The target is the DUF4376 domain-containing protein from Alphaproteobacteria, possibly one domain of a longer chain.

Target sequence: MDEWVSFYNSQAEKRSKFTSNETLGIVSDSETIFTWTVGSQDQLAEHAEDPEVAANIARMNEQADVYEAREIQDSDGPGQYFGVWTFENETPQQWIDVWRSDEKRLSRNEVFAIVNDNSVAVLMEAFGTPADHAQHLERPEVKEHIERINEKAQVWKVDPLSFD

Starting binder, the first baseline: MKFVVTPKRDSNGKLYYQVELEFEKDSEEGFKLLVELIRVAGLKNVMMRMKTNGTKPRYRISLSEEKFEEFKKKFKNYEIEIVN

In silico complex, binder last:
Amino acid sequence: MDEWVSFYNSQAEKRSKFTSNETLGIVSDSETIFTWTVGSQDQLAEHAEDPEVAANIARMNEQADVYEAREIQDSDGPGQYFGVWTFENETPQQWIDVWRSDEKRLSRNEVFAIVNDNSVAVLMEAFGTPADHAQHLERPEVKEHIERINEKAQVWKVDPLSFD
Amino acid sequence: MKFVVTPKRDSNGKLYYQVELEFEKDSEEGFKLLVELIRVAGLKNVMMRMKTNGTKPRYRISLSEEKFEEFKKKFKNYEIEIVN
């Protein structure tokens, strides 16, 4: 894991020329989730041909499931979602603990990936209608928490849904 | 090398195709071909769930029916095995 992350980060400047909205989250010692918005697919292909890139990726024998993501503003109903939450005034673990402790939450089967000291990414199955999710955000304890930590989110619906 | 393709349905019953690529240990061709698939499919917003504890490079990409037809055209020179 550390070797993969180190190499991935070493290429960040090169990638910045043809990708945006990059997020790298650590799930475990052997698993990450990361995202890109690809601005130039030709330059991505050229990057893949770079001998340093090819050699390092081959050495790791990585296994990946690749998804198309569609950014959303509001809940798009039941399905699989990926989101990045940014916050202040609590740690990533505290944020995860609050999420898991909410027995009324409209999500399940969450995979949490720590992005940095102020951000966590979540891959999850959501249930409930868009109206249910709007009502969730109106719960006083939810509103209080969001305001206290200045929480912001960017969310995508993941297509296709889960791979088992 | 060949592509192994599995037709699947999402939770709404919509048909899609999972394309799997598996390579020999330490192969340099895996990521290159994955990127070509992303390019052919025209995927702009990509999320990857990646594991580093594998023994061989393996990639899975899922394609809508429309994009799978484009895939078949662009990769007609490869062996494609569809598993039902």

The structures below, and every verdict on binding, were computed; none was measured in a laboratory.

The first mutant carried Asp26Ser + Glu28Lys, and it ranked worse than the baseline in the predictions. Binder residue 26 sits in the loop leading into helix 1, and residue 28 is on that helix. Asp26 had hydrogen-bonded to the target's Asn61 through both its backbone and its side chain. Ser26 instead packed on target Ala58 and reached the backbone of target Met60 with its side chain. Glu28 had rested on target Ala54 and Ala58, while Lys28 kept only Ala54. Contacts were exchanged as well as lost, so they don't settle the cause, and neither mutation can be singled out. The baseline stayed as it was.

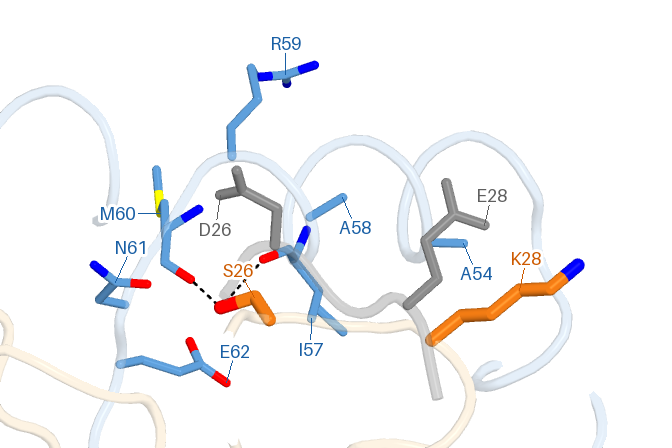
Asp26Ser + Glu28Lys beside target residues Ala54, Ala58, Met60 and Asn61, with the old side chains in gray, the new ones in orange and the target in blue. Throughout, dashed lines are the polar contacts of just the one model drawn; the discussion ignores those that don't recur across predictions.

Next came Lys25Arg + Val35Ile, a pair computed to be unfavorable. In the loop before helix 1, Lys25 had made only slight contact with target Asn61, whereas Arg25 formed a salt bridge with target Glu62. On helix 1, Ile35 touched the same target residues as Val35 had: Leu44, Ala45 and Ala48. Nearby, Asp26 lost its hydrogen bonds to target Asn61. One possible reason is that the bulkier isoleucine was a poorer fit against the small alanines, but the pair was never separated. Neither mutation was carried forward.

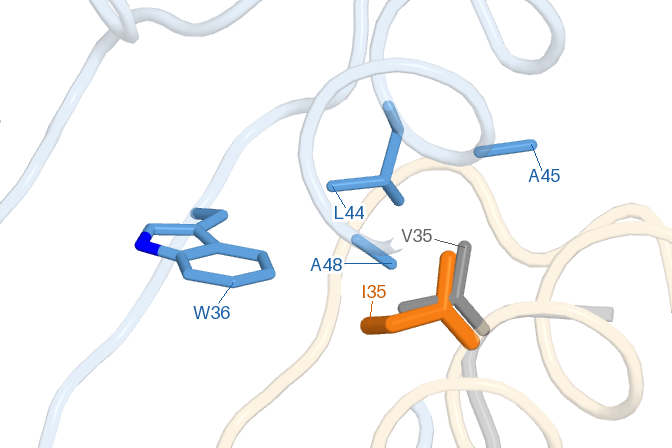
Val35Ile on helix 1, facing target residues Leu44, Ala45 and Ala48.

Val46Met, in strand 3 of the binder, was predicted to improve binding. The backbone of residue 46 paired with that of target Trp36 both before and after the change. What differed was the side chain: Val46 had no listed side-chain contact, while Met46 packed on target Val66. The likely reason is that the longer hydrophobic chain could cover a hydrophobic target residue that valine didn't reach. Met46 became part of the baseline.

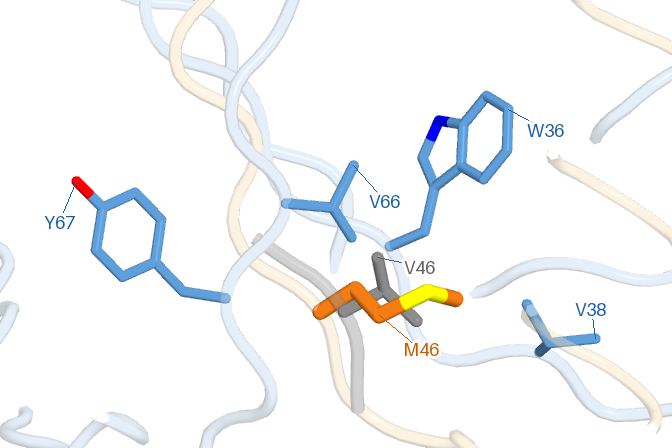
Val46Met in strand 3, with target residues Trp36 and Val66.

For Met50Tyr, also in strand 3, the predicted effect was negative. Tyr50 kept every direct contact of Met50, packing on target Trp4, Phe34, Glu62 and Ala64 and holding the backbone hydrogen bond with target Thr32. Away from the mutation, the side chain of Asp26 lost its hydrogen bond to target Asn61, and Glu28 picked up a contact with target Ala55. The local contacts therefore don't explain the drop. Tyrosine's rigid, polar-tipped ring may simply have suited this mostly hydrophobic patch less well than flexible methionine. Met50 was retained.

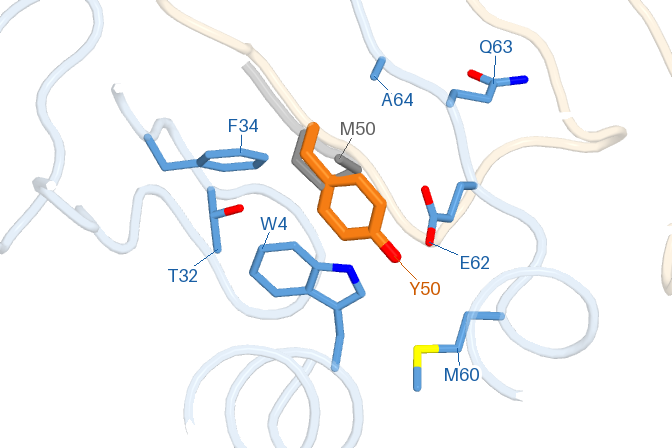
Met50Tyr in strand 3, surrounded by target residues Trp4, Thr32, Phe34, Glu62 and Ala64.

The mutant with Lys32Arg + Arg39Lys scored level with the baseline. Both positions are on helix 1. Lys32 had packed on target Ala48 and Glu49 and formed a salt bridge with Glu49; Arg32 kept only the packing on Glu49. Arg39 had touched target Gln41, hydrogen-bonded to its backbone and paired with target Asp42, and Lys39 kept just the salt bridge with Asp42. Each swap preserved a positive charge beside acidic target residues, which may be why the lost contacts cost so little. The baseline was unchanged.

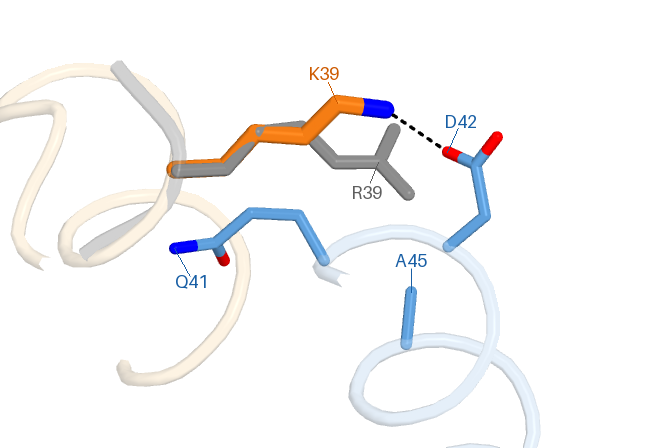
Arg39Lys on helix 1, near target residues Gln41 and Asp42.

Thr52Ile, in the loop after strand 3, made no clear difference to the predicted ranking. Thr52 had packed on target Met1 and Trp4, with a backbone hydrogen bond to target Ser30, and Ile52 did exactly the same. Small shifts appeared elsewhere, including a new contact between Met47 and target Val158 and the loss of one between Phe31 and target Val53. The greater hydrophobicity of isoleucine seems to have brought little because the local contacts were already in place. Thr52 remained in the baseline.

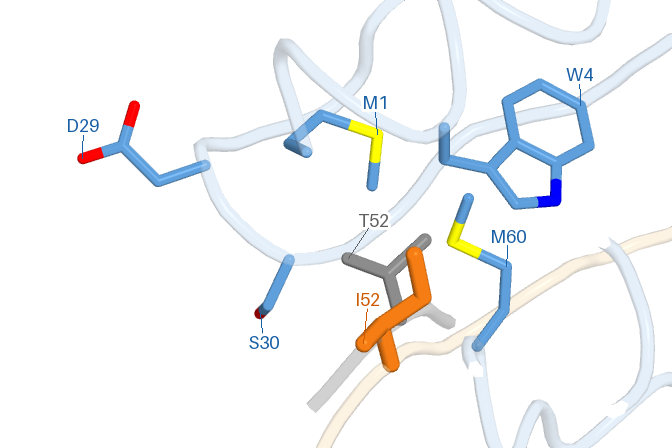
Thr52Ile in the loop after strand 3, with target residues Met1, Trp4 and Ser30.

Met47Thr + Pro57Ala was predicted to impair binding. Met47, in strand 3, had packed on target Ile33, Thr35, Tyr67, Phe82 and Leu123. Thr47 kept its backbone pairing with Tyr67, but its side chain packed only on Phe82. At the start of strand 4, Pro57 had packed on target Asn61, and Ala57 made only marginal contact with the target. Asp26 also lost its hydrogen bonds to Asn61. The probable reason is that threonine is too short and too polar to cover the hydrophobic surface that methionine had filled, though the alanine may have contributed. Both mutations were dropped.

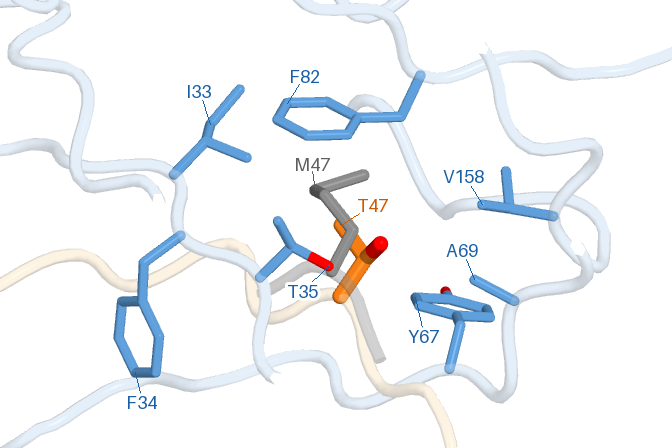
Met47Thr in strand 3, among target residues Ile33, Thr35, Tyr67 and Phe82.

With Val35Thr on helix 1, the mutant ranked about the same as the baseline. Val35 had packed on target Leu44, Ala45 and Ala48; Thr35 touched only Leu44, while the neighboring Ile38 gained a contact with that same leucine. Threonine is close to valine in size, so the added polarity was apparently tolerated at this spot. The baseline kept Val35.

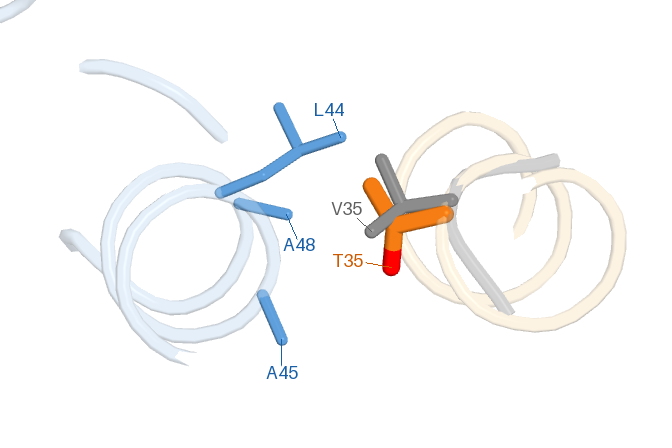
Val35Thr on helix 1, with target residues Leu44, Ala45 and Ala48.

Arg49Lys + Lys56Glu was computed to be neither favorable nor unfavorable. In strand 3, Arg49 had packed on target Glu31, Ile33 and Val111 and formed a salt bridge with Glu31. Lys49 kept the packing on Glu31 and the backbone hydrogen bond with target Asp65. Residue 56, in the loop before strand 4, bonded to target Gln63 through its backbone whether it was lysine or glutamate. That may be why reversing its charge mattered little, although opposing effects of the two mutations can't be excluded. Neither replaced the baseline residue.

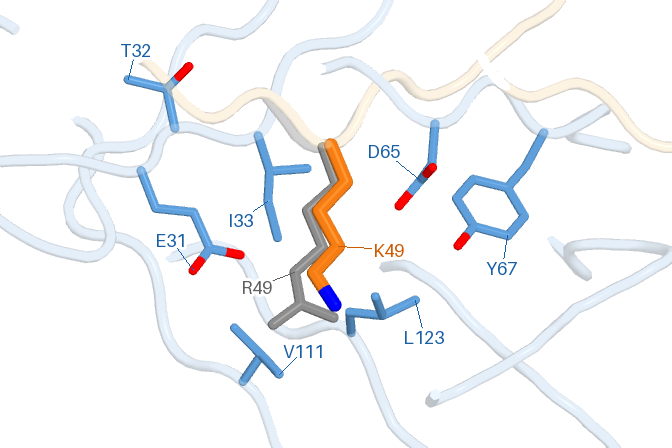
Arg49Lys in strand 3, near target residues Glu31, Ile33, Asp65 and Val111.

Arg39Tyr left the predicted ranking essentially where it was. On helix 1, Arg39 had packed on target Gln41, hydrogen-bonded to its backbone and formed a salt bridge with target Asp42. Tyr39 retained only the packing on Gln41. It appears that the charge at this position adds little to the prediction, or that the aromatic ring makes up for its loss. Arg39 stayed.

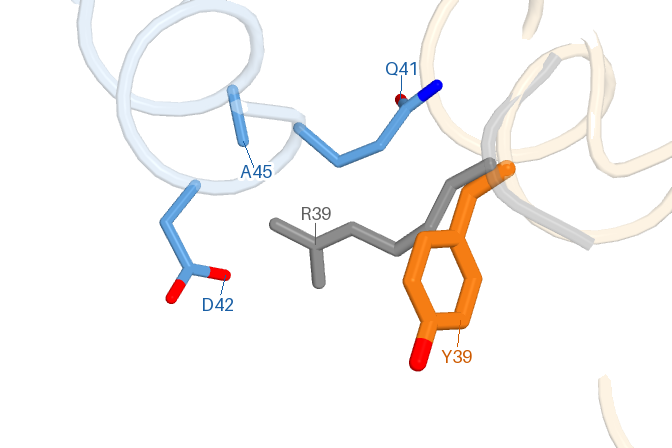
Arg39Tyr on helix 1, facing target residues Gln41 and Asp42.

The mutant combining Met48Phe + Pro57Val scored above the baseline. In strand 3, Phe48 kept the contacts of Met48: packing on target Phe34, Trp36 and Val66, and a backbone hydrogen bond with Phe34. In strand 4, Val57 traded proline's contact with target Asn61 for one with target Ile57. Elsewhere, the side chain of Ser11 gained a hydrogen bond to target Asp159, while Asp26 lost its bonds to Asn61, so those bonds were evidently not essential to a good ranking. An aromatic ring beside Phe34 and Trp36, and a hydrophobic side chain beside Ile57, are both plausible sources of the gain, but they weren't tested apart. Both mutations entered the baseline.

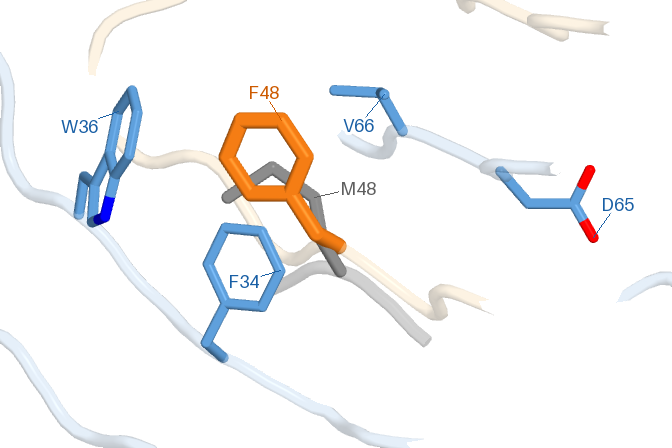
Met48Phe in strand 3, with target residues Phe34, Trp36 and Val66.

Phe31His, on helix 1, had no clear predicted effect. Phe31 had packed on target Ala54, Ile57 and Ala58. His31 kept only Ala54, and its side chain gained a hydrogen bond to the backbone of target Ala48. Arg39 also moved its salt bridge from target Glu49 to Asp42. The new polar contact may have offset the lost hydrophobic ones. The baseline retained Phe31.

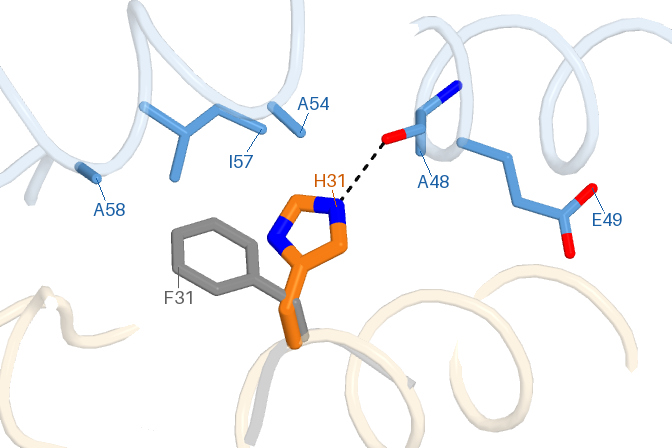
Phe31His on helix 1, beside target residues Ala48, Ala54, Ile57 and Ala58.

Phe31His + Val35Ala again ranked level with the baseline. This time His31 was modelled with all of phenylalanine's contacts, on target Ala54, Ile57 and Ala58, and Ala35 still packed on target Ala48 and Glu49 as Val35 had. Unchanged contacts fit an unchanged ranking, and a small side chain at 35 seems adequate against this surface. Neither mutation was adopted.

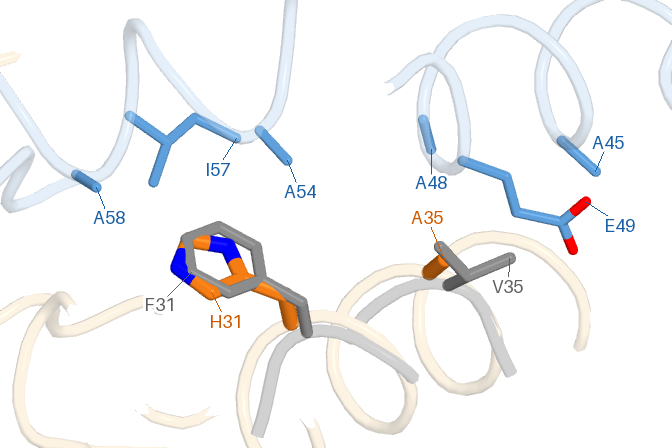
Phe31His + Val35Ala on helix 1, with target residues Ala48, Glu49, Ala54, Ile57 and Ala58.

Thr52Ile + Val57Ile also scored about the same as the baseline. Ile52 added packing on target Met1 and Ser30 to threonine's contacts with Trp4 and Met60, and kept the backbone bond with Ser30. Ile57 held valine's contact with target Ile57 and added Ala58 and Asn61. The extra hydrophobic bulk thus brought more contact without a better prediction, perhaps because these places were already well enough covered. Thr52 and Val57 stayed.

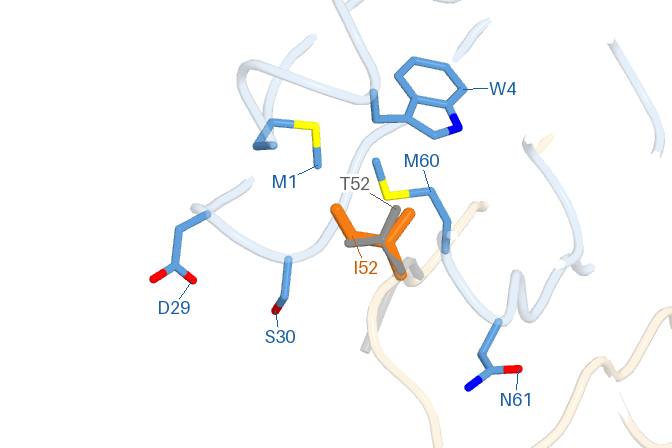
Thr52Ile in the loop after strand 3, near target residues Met1, Trp4, Ser30 and Met60.

Tyr16Gln + Ser62Pro was predicted to improve binding. In strand 2, Tyr16 had packed on target Pro160, while Gln16 made only faint contact there. In strand 4, Ser62 had paired with target Val66 through its backbone; Pro62 gave that up and packed on Val66 and Pro160. Gln18, itself unchanged, now packed on target Pro160 and Phe163, and its side chain hydrogen-bonded to the backbone of Ser162. Hydrophobic proline against Val66 and Pro160 is a likely contributor, but the pair was not split. Both mutations joined the baseline.

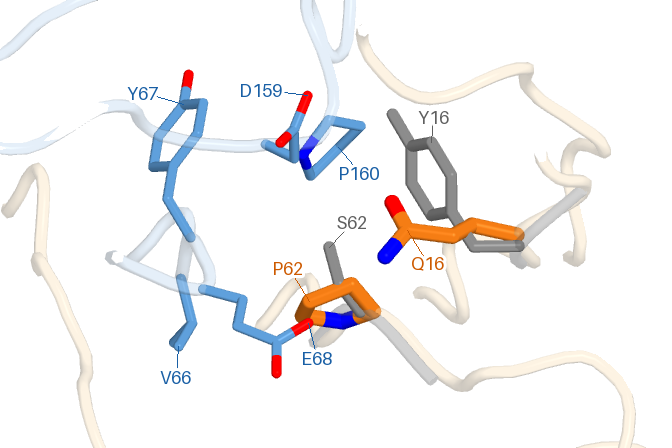
Tyr16Gln + Ser62Pro in strands 2 and 4, around target residues Val66, Glu68, Asp159 and Pro160.

That mutant was the best overall, carrying Tyr16Gln, Val46Met, Met48Phe, Pro57Val and Ser62Pro, and it was predicted to rank far better than the starting design.

Best design: MKFVVTPKRDSNGKLQYQVELEFEKDSEEGFKLLVELIRVAGLKNMMFRMKTNGTKVRYRIPLSEEKFEEFKKKFKNYEIEIVN

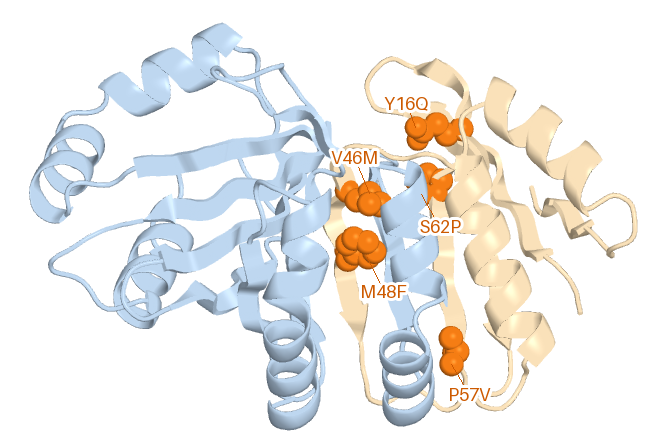
The whole complex, with the target in pale blue, the binder in pale orange and the side chains that differ from the start as orange spheres.

The predictions favor a binder that meets this target with strand 3 and covers its hydrophobic residues. Position 46 wants a long hydrophobic side chain that reaches Val66; methionine there is the clearest single gain. Position 50 wants methionine rather than tyrosine. Position 47 probably needs a large hydrophobic residue, and 48 may favor an aromatic one beside Phe34 and Trp36, though both were changed only alongside residue 57. In strand 4, valine at 57 and proline at 62 came with gains, but each had a partner mutation.

Helix 1 is more forgiving. Position 35 accepted threonine, and alanine alongside His31, while isoleucine appeared only in a pair that ranked worse. Position 31 accepted histidine, and 39 accepted tyrosine. Threonine at 52 is sufficient. The things to avoid are a short polar residue at 47, tyrosine at 50, and, more tentatively, changing Asp26 and Glu28 together. Extra contact or an added salt bridge should not be taken by itself as a sign of better predicted binding.